# Reading a nanobody interface, mutation by mutation

The target is a sortilin N-terminal domain-containing protein from a Chloroflexota bacterium: MNVVVVDPRNPKNVFAAGIAGVFRSNDAGLNWESKSNGLENAAIVALAQNPTKPDTLFASTENGKIFRSDDGAQSWQFVSAGETK

The starting binder is a 124-residue nanobody: EVQLVESGGGLVRAGGSLRLSCAASLRSSSILITAMGWFRQDPGKEREFVAAINWLNGITSYPDSVKGRFTISKDNARNAVYLQMNNLKPEDTAVYYCAVRIFDLAREKVLDYWGQGTQVTVSS

Predicted structure:
């Protein structure tokens, strides 16, 4: 299952996530770069971008873990397991 | 990996309209459609870009030769793209090919797939 998030302030800036982690395109899908530094080797099932702070993203894994990035997916930090907001 | 099914071509008089359809069948859950579009080709010439829609952000693109007459749209649920062609001219006669661009997340590759084409003939 693939998840897509389009940056509301820059429609060329797109994140995709799924079985192989998180990827980013800065040219609206023509080229993609892996953005999984700090993520575990597990499928990503949800991805969200803070609409007022687009460098802040959250990813959840199939194992129920939640990761946060504050640098536009350049790195990810574990924040919780099984927590719902 | 991807199969494309085109339909909607045919013969129409100048000034008329046709609507082309193309549906993509994805064979893997690791595939993300990133764009779909239409190209056309006269015999012996290179394919000419006609229309594209970016699947991620919805932005459309057209060359000047069809702007204002052709409209591309999509249906995400059907993985389908449509080309509404209005005010057709004899010079629009060509084989129209559907194309899809995908990103395969598992292979980390961008790939393009092409349909077999549908004939559009505009009589004067």
């Amino acid at each position: 299952m693939n998840v897509v998030v389009v940056d509301p302030r820059n429609p060329k800036n797109v994140f995709a996530a799924g079985i192989a982690g998180v990827f980013r395109s800065n040219d609206a899908g023509l080229n993609w770069e892996s953005k999984s530094n700090g993520l575990e080797n597990a499928a990503i099932v949800a991805l969200a971008q803070n609409p007022t702070k687009p460098d802040t993203l959250f990813a959840s894994t199939e194992n129920g873990k939640i990761f946060r990035s504050d640098d536009g997916a350049q790195s990810w930090q574990f924040v919780s397991a099984g927590e719902t907001k | 990996e991807v199969q494309l099914v085109e339909s909607g071509g045919g013969l129409v008089r100048a000034g008329g309209s046709l609507r082309l359809s193309c549906a993509a069948s994805l064979r893997s859950s690791s595939i993300l459609i990133t764009a779909m579009g239409w190209f056309r080709q006269d015999p012996g010439k290179e394919r000419e870009f006609v229309a594209a829609i970016n699947w991620l952000n919805g932005i459309t693109s057209y060359p000047d030769s069809v702007k204002g007459r052709f409209t591309i749209s999509k249906d995400n649920a059907r993985n389908a793209v449509y080309l509404q062609m209005n005010n057709l001219k004899p010079e629009d006669t060509a084989v129209y090919y559907c194309a899809v661009r995908i990103f395969d997340l598992a292979r980390e590759k961008v790939l393009d797939y092409w349909g077999q084409g549908t004939q559009v003939t505009v009589s004067s």

The target site combines strand residues, including V4, V14 and F23, with loop residues such as N2, I19, A28 and W32. Numbering is sequential along each chain rather than by antibody convention, and residues are the binder's unless marked as the target's. All structures and binding effects here are model predictions, not experimental findings.

## Round 1

Q: S30 in CDR1 grazes target N2 and I19, while L105 in CDR3 packs against target N2, A17 and F23. Would S30E+L105M hurt the binder's grip?

A: No, the predicted grip improves, and this becomes the current lead. E30 rests against target G18 and I19, hydrogen-bonding to the latter's backbone, and M105 adds target A16. Longer reach may help at either position.

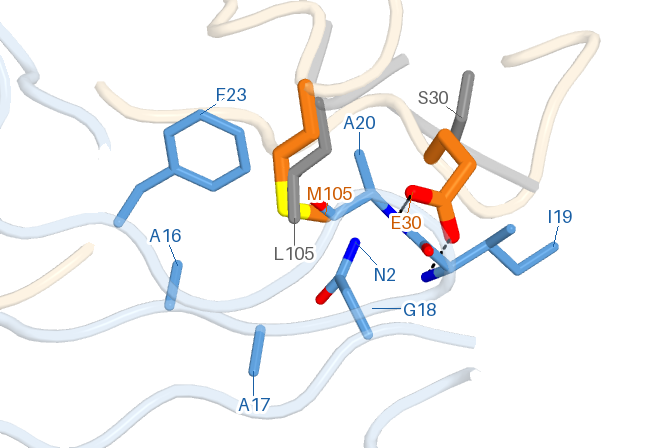
S30E+L105M near target A16, G18, I19 and F23, with old side chains gray, new ones orange and target residues blue. Throughout, dashed lines are the polar contacts of just the one model drawn; a bond that most other predictions lack is treated as absent in the text.

## Round 2

Q: S29 touches target M1 and makes a backbone hydrogen bond to target N2; L32 meets target V4 and W32. True or false: S29M+L32F strengthens binding.

A: False; predicted binding is much weaker. F32 adds target A16, but M29 loses target M1, and E30 and T34 also shed contacts. The extra bulk may displace CDR1.

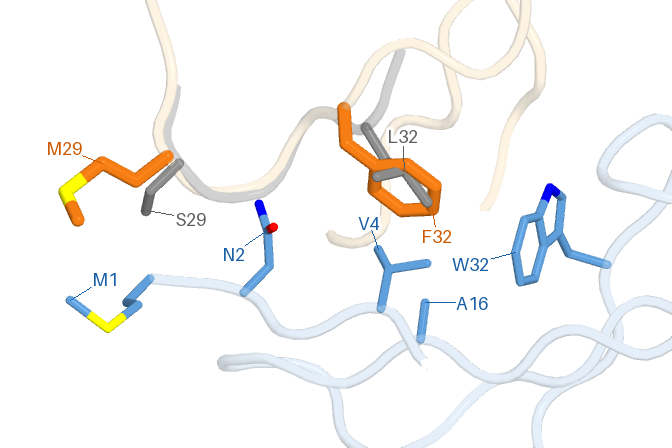
S29M+L32F beside target M1, N2, V4, A16 and W32.

## Round 3

Q: N54 in CDR2 hydrogen-bonds to the backbone of target A28, and F103 lies against target F23 and W32. What does N54T+F103W do to binding?

A: It sharply weakens predicted binding. No reliable pose emerges, so the cause is uncertain: threonine may be too short for the bond, or tryptophan too large.

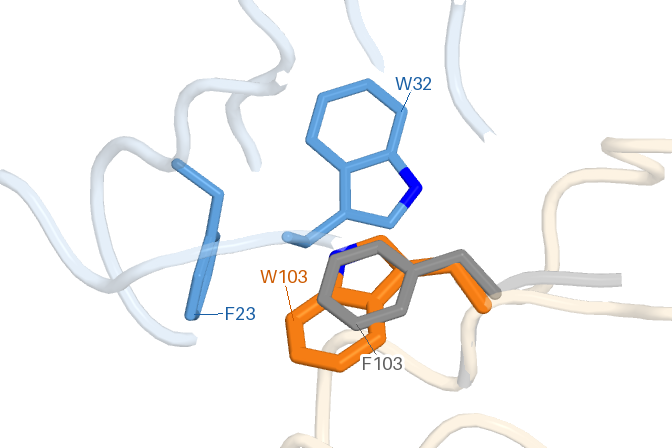
F103W beside target F23 and W32.

## Round 4

Q: L32 contacts target V4 and W32, and F103 contacts target F23 and W32. True or false: L32F+F103Y would boost affinity.

A: False; predicted affinity falls steeply. Y103 keeps both aromatic partners and F32 adds target A16, but E30 and T34 lose the same contacts as in round 2. That makes the shared L32F a suspect, without clearing tyrosine.

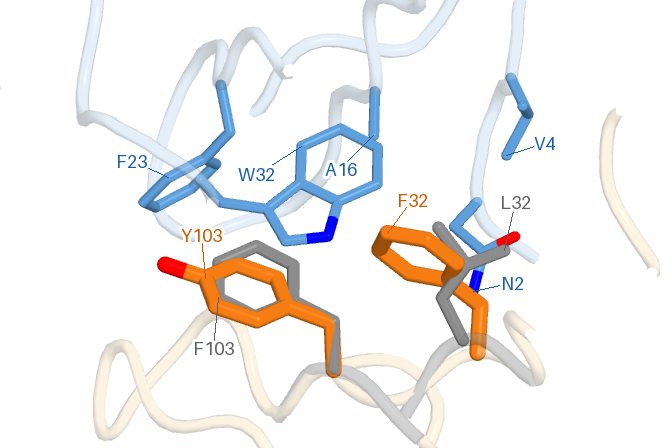
L32F+F103Y near target V4, A16, F23 and W32.

## Round 5

Q: L56 touches target V14 and W32, while G58 has no stable contact. Can you help me understand how L56F+G58N affects recognition?

A: Predicted recognition improves, and both mutations join the current lead. F56 also reaches target V4, V6, A28 and G29; N58 makes no lasting contact. The ring probably covers this hydrophobic patch more fully, outweighing contacts lost by L32, N57 and R101.

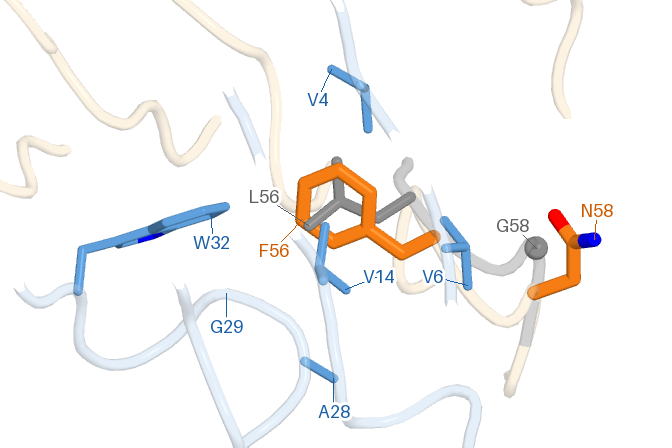
L56F+G58N with target V4, V6, V14, A28, G29 and W32.

## Round 6

Q: S29 now hydrogen-bonds to target M1 and N2, while V110 skims target G29, L30 and W32. Good or bad for binding: S29D+V110T?

A: Bad, the model predicts. D29 has no stable contact, and T110 only brushes target L30. Losing the hold on the target's N-terminus plausibly matters, though T110 may share responsibility.

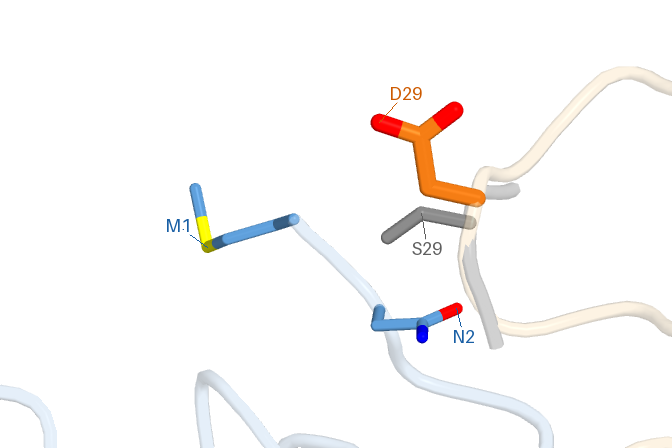
S29D beside target M1 and N2.

## Round 7

Q: F56 covers the hydrophobic patch around target V14, and F103 meets target F23 and W32. Would F56R+F103S hurt the grip?

A: Yes, predicted binding weakens greatly, and the model cannot place the binder with confidence. Charged arginine and small, polar serine are probably poor substitutes for rings on these nonpolar surfaces.

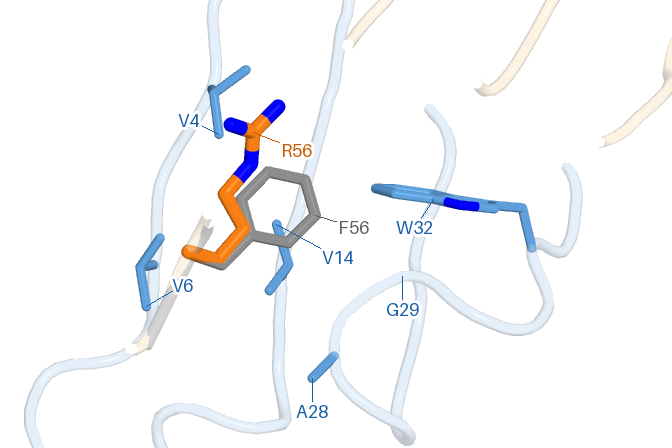
F56R, laid onto the earlier design's pose, near target V4, V6, V14 and W32.

## Round 8

Q: T34 rests on target G29, and N54 bonds to the backbone of target A28. True or false: T34R+N54A strengthens binding.

A: False; predicted binding is far weaker, with no dependable pose. Alanine cannot make a side-chain hydrogen bond, and arginine may crowd the target loop.

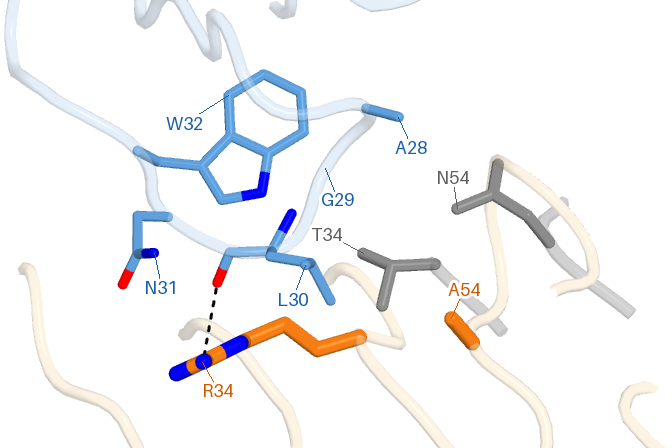
T34R+N54A beside target A28, G29 and L30.

## Round 9

Q: M105 spans target N2, A16, A17 and F23, while V110 sits lightly by target G29, L30 and W32. What does M105L+V110T do to binding?

A: It weakens predicted binding. L105 keeps only target A16 and F23, T110 grazes target L30, and S29 releases the target's N-terminus. Flexible methionine may fit better, but V110T confounds the comparison.

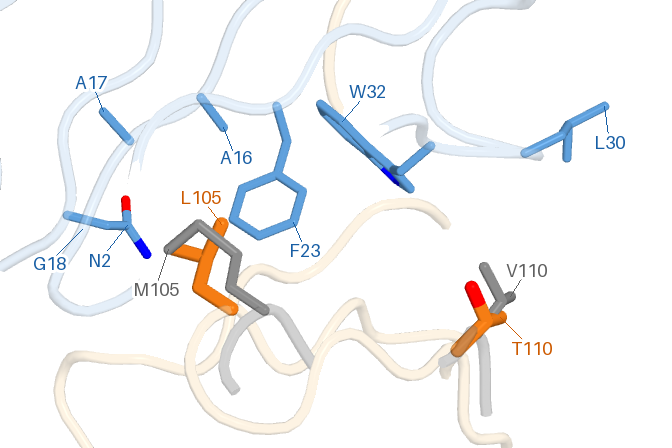
M105L+V110T near target N2, A16, A17, F23 and L30.

## Round 10

Q: F56 fills the patch around target V14, and V110 lightly touches the loop around target L30. True or false: F56L+V110T would boost affinity.

A: False; predicted affinity drops sharply. L56 retains just target V14 and W32, and T110 stays peripheral. The other V110T variants suffer less, which suggests that the ring at 56 matters.

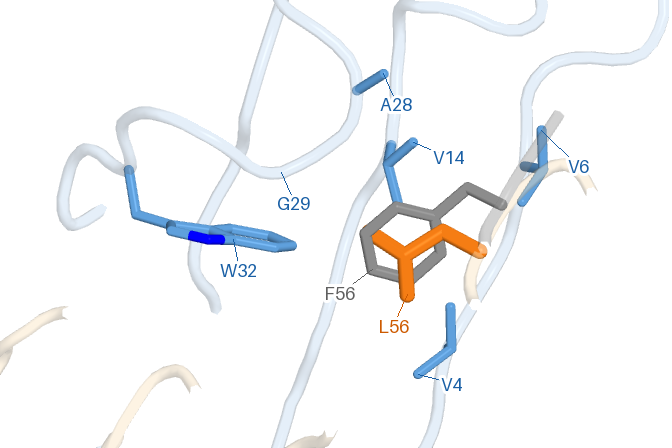
F56L among target V4, V6, V14 and W32.

## Round 11

Q: L32 contacts target N2 and V4, A106 grazes target A20, and K109 has no stable partner. I wonder, how does L32V+A106L+K109E affect recognition?

A: Predicted recognition improves, and the current lead takes all three mutations. V32 keeps target V4, L106 settles against target I19, and E109 remains unengaged. S29 and I31 gain backbone hydrogen bonds to target N2, though E30 loses one to target A20. Compact valine may let CDR1 sit closer while leucine adds hydrophobic contact, but their contributions cannot be separated.

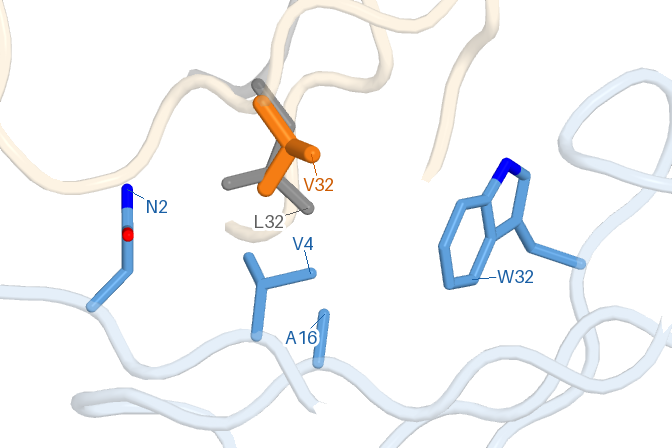
L32V beside target N2, V4, A16 and W32.

## Round 12

Q: S29 bonds to target M1 and N2, and F103 leans on target F23 and W32. Good or bad for binding: S29H+F103V?

A: Very bad by prediction, leaving no trustworthy pose. Histidine may crowd the target's N-terminus, while valine may fall short of the target's rings.

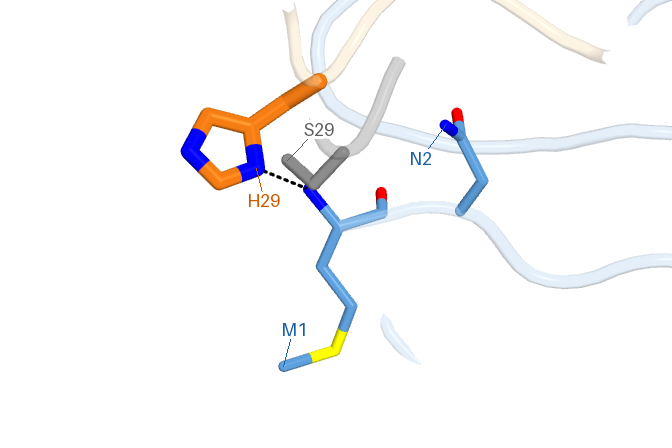
S29H beside target M1 and N2.

## Round 13

Q: F56 and F103 flank target W32, also reaching target V14 and F23 respectively. Would F56I+F103T hurt the grip?

A: Yes, the predicted loss is large, and placement becomes uncertain. These smaller, branched side chains probably cannot reproduce the rings' broad contact.

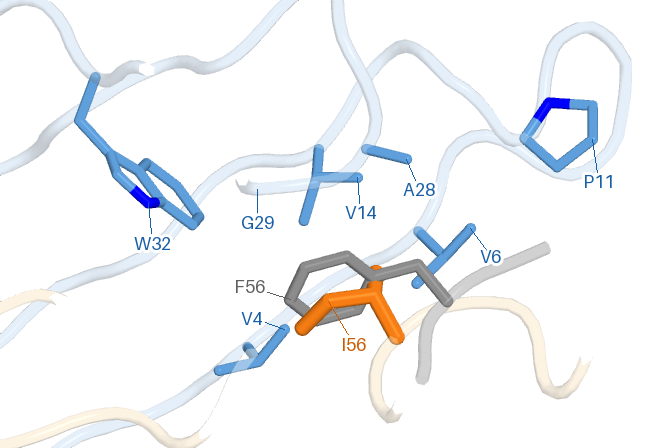
F56I near target V4, V6, V14 and W32.

## Round 14

Q: E30 contacts target G18 and bonds to the backbone of target I19, which L106 also touches. True or false: E30K+L106F strengthens binding.

A: False; predicted binding is much weaker. K30 merely brushes target I19, and F106 finds no stable partner. Lysine's side chain cannot accept a hydrogen bond as glutamate's can, and the ring may fit poorly.

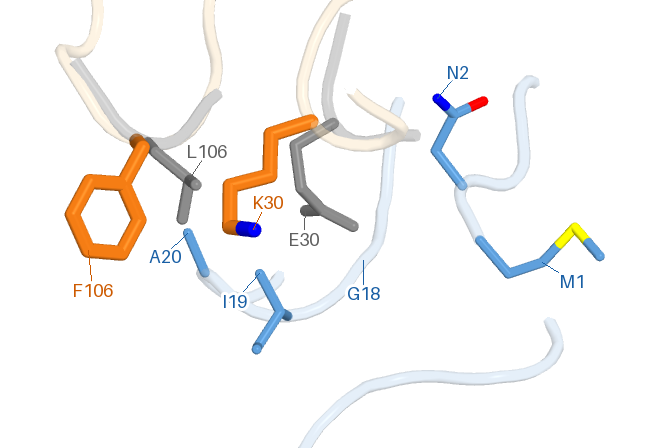
E30K+L106F near target G18, I19 and A20.

## Round 15

Q: T34 touches target G29, and F103 bridges target F23 and W32. What does T34I+F103L do to binding?

A: It greatly weakens predicted binding. I34 still meets target G29, but L103 keeps only target W32. The lost aromatic contact is a plausible cause, although removing threonine's hydroxyl may also matter.

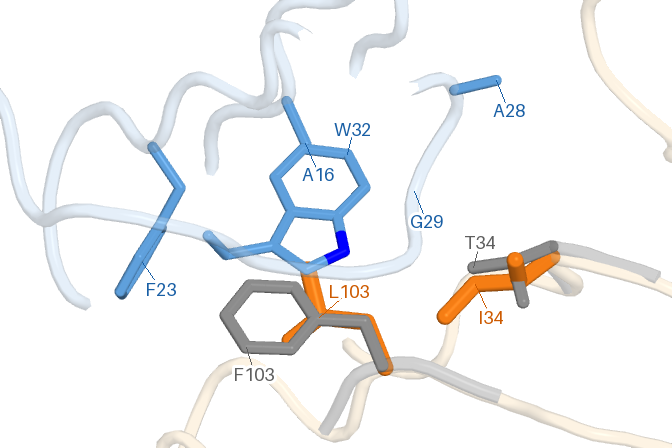
T34I+F103L near target F23, G29 and W32.

## Round 16

Q: V32 sits against target V4, and N54 bonds to the backbone of target A28. True or false: V32D+N54S would boost affinity.

A: False; predicted affinity falls steeply, and no convincing pose remains. Burying aspartate against valine is probably costly, and serine may not reach the target backbone.

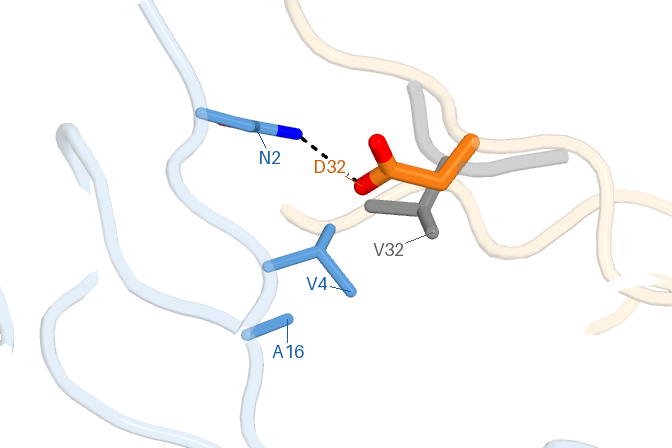
V32D beside target N2, V4 and A16.

## What this target wants

The best design comes from round 11 and carries S30E+L32V+L56F+G58N+L105M+A106L+K109E. It has a confidently modelled interface and is predicted to bind far better than the start.

Its sequence is: EVQLVESGGGLVRAGGSLRLSCAASLRSSEIVITAMGWFRQDPGKEREFVAAINWFNNITSYPDSVKGRFTISKDNARNAVYLQMNNLKPEDTAVYYCAVRIFDMLREEVLDYWGQGTQVTVSS

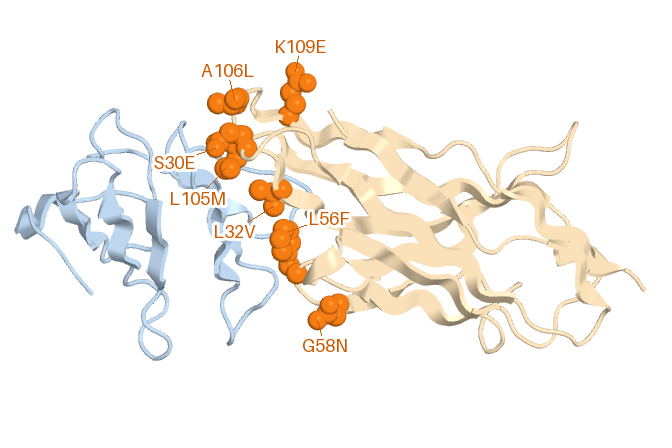
The final complex, with the target pale blue, the binder pale orange and side chains that differ from the start as orange spheres.

The predictions favor a hydrophobic center: F56 over target V4, V6 and V14, and F103 against target F23 and W32. Around it, they favor compact V32 on target V4, flexible M105 by target A16 and A17, and L106 on target I19. At the edges, they favor small S29 bonding to the target's N-terminus, E30 and N54 bonding to the backbones of target I19 and A28, and T34 on target G29. N58 and E109 have no evident contact role.

The predictions argue against replacing either central phenylalanine or N54, adding bulk or charge at 29, 32 or 34, reversing the charge at 30, or placing a ring at 106 or threonine at 110. Because every round combines mutations, these single-position preferences remain inferences.